# Pairing with an open strand: a nanobody against FeoC

The site on the iron transporter FeoC, a small bacterial protein linked to ferrous iron uptake, poses a mixed chemical problem. A binder has to satisfy the backbone of an exposed strand, cover greasy side chains beside it, and cope with arginines and acids close by. Too much grease leaves polar groups unsatisfied, and a misplaced charge meets its own kind.

The binder is a nanobody, numbered sequentially along the chain shown. Every structure here is computed, and each change in binding reflects how a structure prediction model rates that variant's interface; nothing is measured.

Target, FeoC: MIISELKEYIQQHQGVSRDELARHFALSEDGVEAMLGIWIRKGKLSQTIELDKRRNIRKIRYHWNEPDQIPLTIIQ

Starting nanobody: QVQLQESGGGLVQAGGSLRLSCAASGQTSRIKYMGWFRQAPGKEREFVALIARSDGTTYYADSVQGRFTISRDNAETTVYLQMNSLKPEDTAVYYCAALLNPFPDSLILNVYWGQGTQVTVSS

Computed backbone of the complex, before any changes:
Amino acid sequence: MIISELKEYIQQHQGVSRDELARHFALSEDGVEAMLGIWIRKGKLSQTIELDKRRNIRKIRYHWNEPDQIPLTIIQ
Amino acid sequence: QVQLQESGGGLVQAGGSLRLSCAASGQTSRIKYMGWFRQAPGKEREFVALIARSDGTTYYADSVQGRFTISRDNAETTVYLQMNSLKPEDTAVYYCAALLNPFPDSLILNVYWGQGTQVTVSS
């Protein structure tokens, strides 16, 4: 139930951050990561990180992988 | 799809040593960097070390420079972290990371994580 809602939200908001998902669904950030882990292992979901100059993580984002899709994120 | 399996964590006294291992499997040809991040209780996950798969160039956080050494096996699918002169502040869950970099200047990286291995350094 909640896992399906997370999927739909990510599909509608590609690149959504972990902290936004946590706020939207009233979950901890660790809870979001735990629930999405199965889809990452199955290859259905990709995780990206944004690093600062000291290589520390500034942001964590999620992207739902569509079959046979060419990534369009480079256009913007 | 990349899977990472860590090993080698444990309890060690300050000044001691540990060696962590991380084996990558799956679509490993896409990996550009492998390495380690760590997370102490109540803190954000922080960079520790990376090694480039293309040429073996290494990068270290200032806090571990000179004490930790990252290396790789000949097949370039396993990385190791030799941790010497351990301090209580090194206590954390250590996560293996595999980074895919689609663009040369991108700071936005696709990442795969291991499940983490606990390192506890007692005084």
């Amino acid at each position: 139930m909640i896992i399906s809602e997370l999927k739909e939200y990510i599909q509608q908001h590609q690149g959504v951050s972990r902290d936004e998902l946590a706020r939207h669904f009233a979950l901890s950030e660790d809870g979001v990561e735990a629930m999405l882990g199965i889809w990452i292992r199955k290859g259905k979901l990709s995780q990206t990180i944004e690093l600062d100059k000291r290589r520390n993580i500034r942001k964590i984002r999620y992207h739902w992988n569509e079959p046979d899709q060419i990534p369009l994120t480079i256009i913007q | 799809q990349v899977q990472l399996q860590e090993s080698g964590g444990g309890l060690v006294q300050a000044g001691g040593s540990l060696r962590l291992s991380c084996a990558a499997s799956g679509q490993t040809s896409r990996i550009k960097y492998m390495g380690w991040f760590r997370q102490a209780p109540g803190k954000e996950r922080e960079f520790v070390a990376l090694i480039a798969r293309s040429d073996g160039t290494t990068y270290y956080a200032d806090s571990v420079q000179g004490r930790f050494t990252i290396s790789r096996d000949n097949a370039e699918t396993t990385v190791y972290l030799q941790m010497n002169s351990l301090k209580p502040e090194d206590t954390a869950v250590y996560y293996c990371a595999a980074l895919l970099n689609p663009f040369p200047d991108s700071l936005i990286l696709n990442v795969y994580w291991g499940q983490g291995t606990q390192v506890t350094v007692s005084s």

## The site and the starting interface

The target's strand runs from Ser46 to Leu51, flanked by a loop holding Arg54, Arg55, Asn56 and Ile57. The binder's CDR3 lies along the strand, and its Leu107, Leu109 and Val111 form backbone-to-backbone hydrogen bonds with the target's Leu51, Ile49 and Gln47. Around this core, the binder's framework contributes Phe37 against Leu51 and Ile57, Phe47 against Arg55, Trp113 against Gln47 and Ile57, and a salt bridge from Arg45 to the target's Glu33. Tyr59, in CDR2, rests on Arg55. This design is the first template.

## The Arg55 loop and the Gln47 end of the strand

Round 1 makes the mutation Tyr59 to Lys, in CDR2. The variant ranks worse than the template, which stays as it is. In the template, Tyr59 lays its aromatic ring against the target's Arg55. The model finds no placement for Lys59 that it trusts. A likely reason is charge: lysine and arginine are both positive and should repel each other.

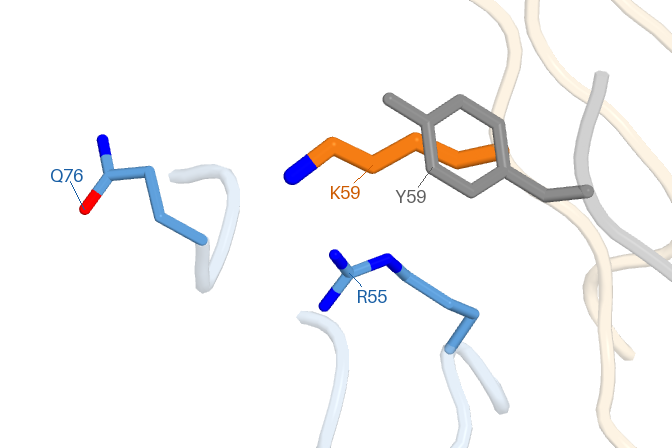
Close-up of Tyr59 to Lys, with the old side chain in gray, the new one in orange and the target's Arg55 and Gln76 in blue. The close-ups each come from a single predicted structure, whose polar contacts are dashed; a bond that most other predictions lack is treated as absent in the text.

Round 2 turns to CDR3 with Val111 to Gln. The modelled interaction gets weaker, and the template is kept. Val111 pairs through its backbone with the target's Gln47, while its side chain nestles against Gln47, Thr48 and Ile49. The pose of Gln111 is uncertain. Glutamine probably gives up some of the greasy contact that valine offers Ile49.

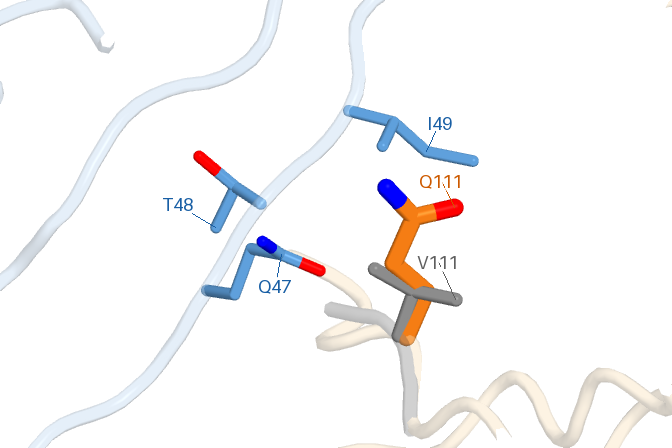
Close-up of Val111 to Gln, laid onto the earlier design's pose, with the target's Gln47, Thr48 and Ile49.

Round 3 pairs two mutations, Tyr59 to Leu in CDR2 and Phe103 to Trp in CDR3. Together they rank worse, so neither is carried forward. Tyr59 has its contact with the target's Arg55 to lose, whereas Phe103 has no steady contact with the target. Neither new side chain is placed with confidence, and the pair alone cannot show which mutation does the harm.

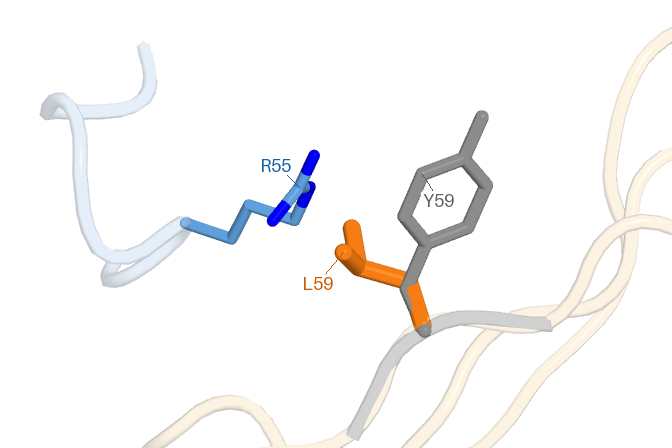
Close-up of Tyr59 to Leu, laid onto the earlier design's pose, with the target's Arg55.

Round 4 changes Asn110 to Glu, in CDR3 next to Val111. This variant also ranks worse, and the template stands. Asn110 makes only glancing contact with the target's Gln47 and Thr48, so there is little to lose. The trouble may lie in what arrives: a negative charge beside polar but uncharged neighbours that cannot neutralise it. The model does not settle on a position for Glu110.

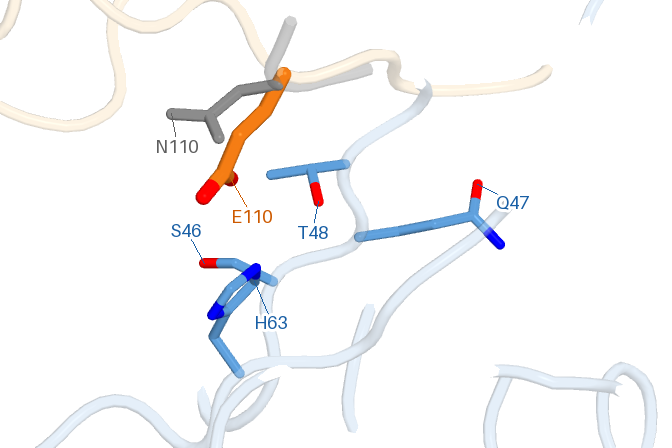
Close-up of Asn110 to Glu, laid onto the earlier design's pose, with the target's Ser46, Gln47, Thr48 and His63.

Round 5 returns to the neighbouring position with Val111 to Tyr. Again the predicted binding weakens, and valine stays in the template. The contacts at stake are those of round 2: backbone pairing with the target's Gln47 and side-chain packing on Gln47, Thr48 and Ile49. Tyr111 has no reliable placement. Tyrosine is much larger than valine, and the space here may simply be too small for it.

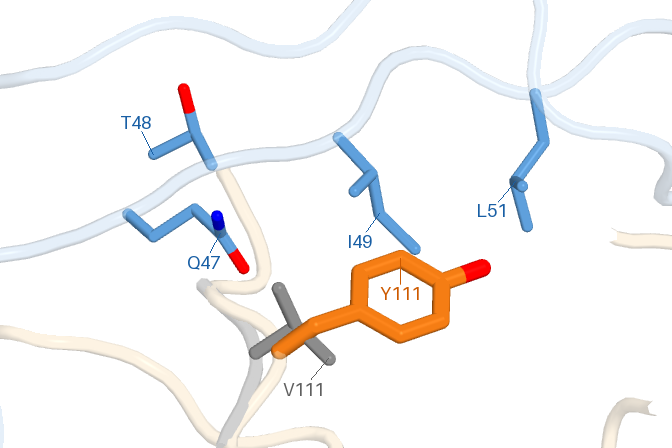
Close-up of Val111 to Tyr, laid onto the earlier design's pose, with the target's Gln47, Thr48, Ile49 and Leu51.

Round 6 makes Tyr59 to Leu by itself. It ranks worse than the template, so this mutation is unfavourable even without the change at Phe103. Leucine is uncharged, so repulsion cannot be the whole story at this position. What leucine and lysine share is the lack of an aromatic ring to set against the target's Arg55, and that loss fits both results.

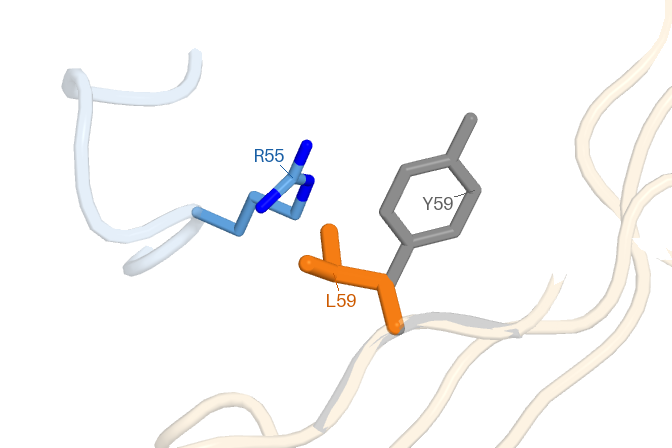
Close-up of Tyr59 to Leu as a single mutation, laid onto the earlier design's pose, with the target's Arg55.

## The approach to the strand, around Thr73 and Glu50

Round 7 changes Pro102 to Val, early in CDR3. The variant ranks better, and Val102 enters the template. Pro102 has no steady contact with the target; Val102 lightly brushes Thr48 and Thr73. Elsewhere, the binder's Arg45 no longer packs against the target's Ile57. One faint contact gained and another lost do not really explain the improvement.

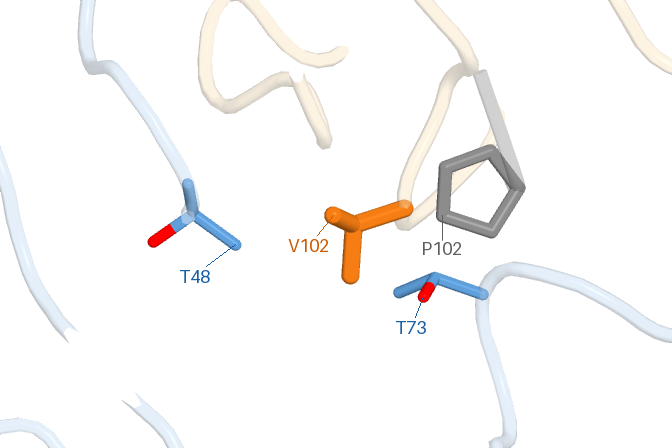
Close-up of Pro102 to Val, with the target's Thr48 and Thr73.

Round 8 combines Ile108 to Asp and Tyr112 to His, both in CDR3. The pair ranks far worse, and the template keeps its isoleucine and tyrosine. In the current template Ile108 packs against the target's Glu50, while Tyr112 has no steady contact. Asp108 would bring a second negative charge up to Glu50, a plausible source of repulsion. Still, the mutations come together, and neither new residue has a dependable pose.

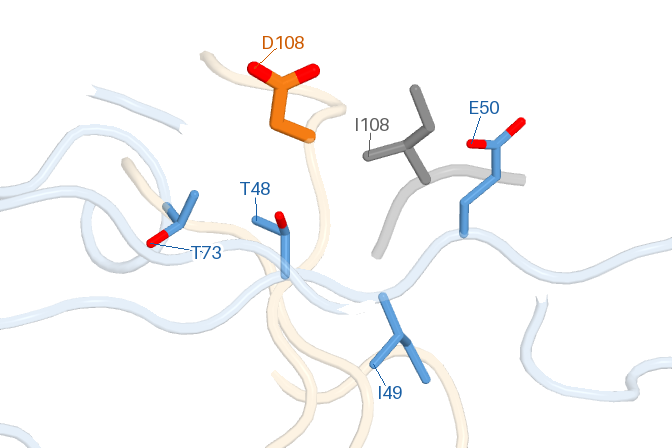
Close-up of Ile108 to Asp, laid onto the earlier design's pose, with the target's Thr48, Ile49, Glu50 and Thr73.

Round 9 joins Leu100 to Ile with Asn110 to Glu, again in CDR3. The modelled interaction becomes far weaker, and both changes are dropped. In this template Leu100 grazes the target's Thr73, and Asn110 packs on the same residue. Glu110 alone also ranks worse in round 4, on an earlier template, so its charge is a reasonable suspect. The share due to Ile100 remains unknown, as neither side chain is confidently placed.

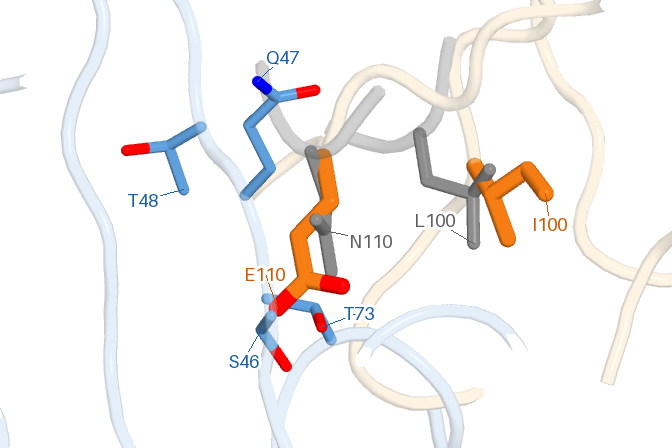
Close-up of Asn110 to Glu and Leu100 to Ile, laid onto the earlier design's pose, with the target's Ser46, Gln47, Thr48 and Thr73.

## The middle of the paired strand

Round 10 trims Leu109 to Ala, at the centre of the CDR3 pairing. This ranks better than the template, and Ala109 is carried forward. The backbone-to-backbone hydrogen bond with the target's Ile49 survives, while leucine's packing on Leu51 disappears. The position evidently does not depend on that greasy contact in the model, and a small side chain may let the two strands sit together more easily.

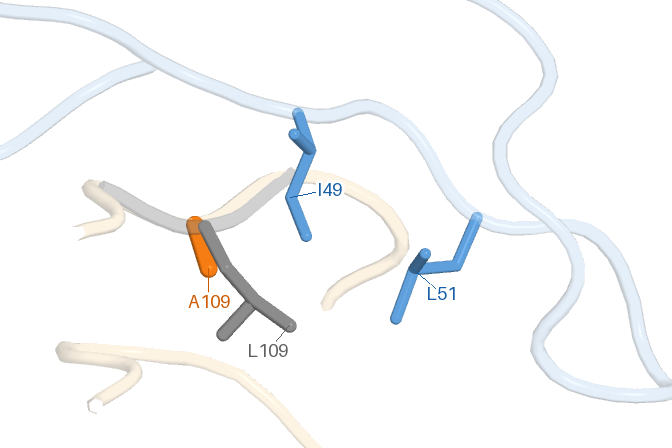
Close-up of Leu109 to Ala, with the target's Ile49 and Leu51.

Round 11 brings Leu107 to Lys and Ile108 to Tyr. The double variant ranks far worse, and the template is unchanged. Leu107 pairs through its backbone with the target's Leu51, and Ile108 packs on Glu50. The model offers no trustworthy position for either replacement. Both greasy residues are exchanged at once, for a charged one and a bulkier aromatic one, so the damage cannot be assigned to either.

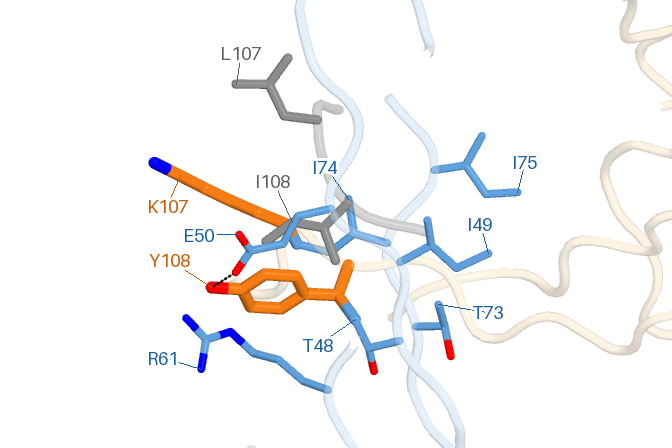
Close-up of Ile108 to Tyr and Leu107 to Lys, with the target's Thr48, Ile49, Glu50, Arg61, Thr73, Ile74 and Ile75.

Round 12 replaces Phe103 with Gly, in the part of CDR3 that leads to the strand. The result is about the same as the template, and Phe103 is retained. Neither residue makes steady contact with the target, which fits the lack of any clear change: a large aromatic side chain vanishes without taking a contact with it.

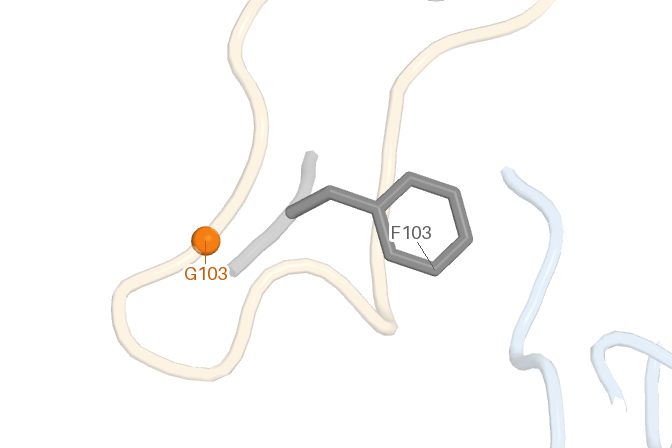
Close-up of Phe103 to Gly, with the old binder laid onto the new pose and no target residue close enough to be drawn.

Round 13 pairs Leu99 to Phe with Val111 to Pro. Predicted binding is far weaker, and neither mutation is kept. Leu99 packs on the target's Ile49; Val111 packs on Gln47 and Ile49 and pairs with Gln47 through its backbone. Proline is a poor fit in a paired strand, which could account for much of the loss. Phe99 may contribute as well, and the poses are too uncertain to tell.

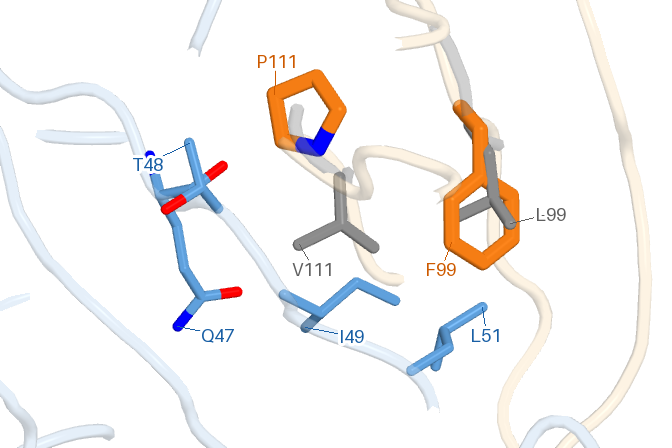
Close-up of Val111 to Pro and Leu99 to Phe, laid onto the earlier design's pose, with the target's Gln47, Thr48, Ile49 and Leu51.

## The Ser46 corner and its neighbour on the strand

Round 14 combines Pro104 to Asp and Asn110 to Gln in CDR3. The pair ranks better, and both mutations join the template. Asn110 packs on the target's Thr73; Gln110 instead forms a hydrogen bond to Ser46. Position 104 has no steady contact before or after, while the binder's Tyr112 now packs on the target's Ile40. The new hydrogen bond is an appealing explanation, but the part played by Asp104 is not isolated.

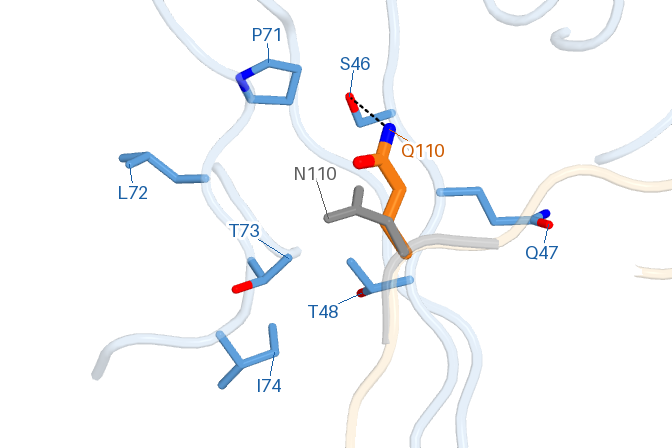
Close-up of Asn110 to Gln, with the target's Ser46, Gln47, Thr48, Pro71, Leu72, Thr73 and Ile74.

Round 15 changes Gln110 to Pro. It ranks far worse, and glutamine remains in the template. The hydrogen bond from Gln110 to the target's Ser46 is what stands to be lost, and proline's nonpolar side chain cannot replace it. The model has no confident position for Pro110.

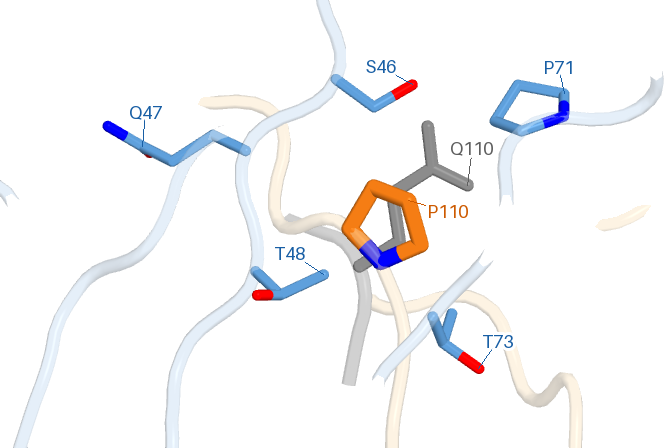
Close-up of Gln110 to Pro, laid onto the earlier design's pose, with the target's Ser46, Gln47, Thr48, Pro71 and Thr73.

Round 16 sets Ala109 to Arg. The variant ranks far worse, and alanine is kept. Ala109 meets the target's Ile49 through its backbone and asks for almost no room. Arginine is long and charged, a likely burden at a position where the smaller side chain is favoured over leucine. Its placement, too, is unresolved.

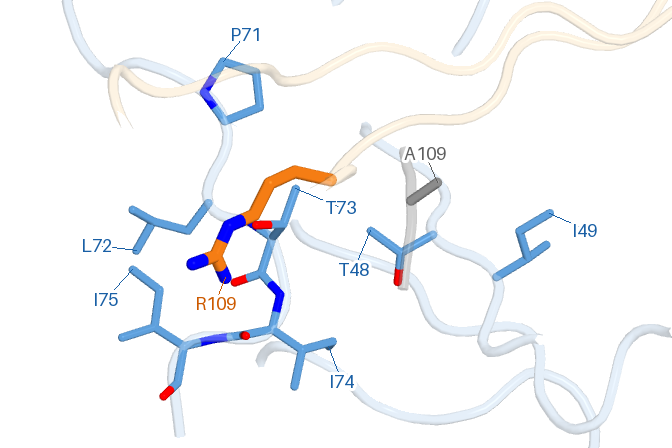
Close-up of Ala109 to Arg, laid onto the earlier design's pose, with the target's Thr48, Ile49, Pro71, Leu72, Thr73, Ile74 and Ile75.

## The final interface

The best design is the template from round 14, carrying Val102, Asp104, Ala109 and Gln110. It ranks far better than the starting nanobody, and its predicted interface is moderately confident.

Final design: QVQLQESGGGLVQAGGSLRLSCAASGQTSRIKYMGWFRQAPGKEREFVALIARSDGTTYYADSVQGRFTISRDNAETTVYLQMNSLKPEDTAVYYCAALLNVFDDSLIAQVYWGQGTQVTVSS

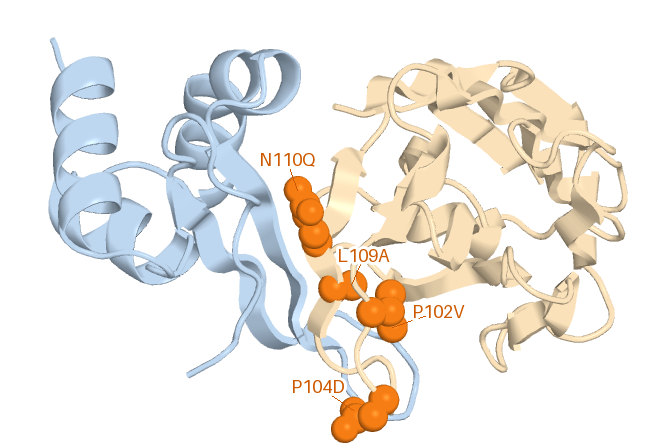
The whole final complex, with the target in pale blue, the binder in pale orange and the side chains that differ from the start as orange spheres.

The three backbone pairings of Leu107, Ala109 and Val111 persist. Some contacts come from residues that never change: the binder's Asp62 forms a salt bridge with the target's Arg54, and Gln1 reaches the backbone of Lys42. The starting salt bridge between Arg45 and Glu33 is no longer among the contacts.

## What this target wants from a binder

The predictions favor a CDR3 that pairs with the target's strand through the backbone of residues 107, 109 and 111, with side chains suited to each place. Position 111 favors valine: glutamine and tyrosine each rank worse alone, and proline far worse alongside Phe99. Position 109 favors a small residue, with alanine better than leucine and arginine far worse.

Position 110 appears to want a polar, uncharged side chain that can reach Ser46. Glutamine does so, though its gain arrives together with Asp104; glutamate and proline are both unfavourable. At 107 and 108, keeping leucine and isoleucine is the safer choice, although their replacements are seen only in pairs. In CDR2, an aromatic tyrosine at 59 suits Arg55 better than lysine or leucine.

Away from the strand, valine at 102 is favored over proline for reasons the contacts leave open, and position 103 tolerates glycine without clear gain or loss. The main things to avoid are charge or bulk at the close-packed strand positions, proline within the pairing segment, and a positive charge facing Arg55.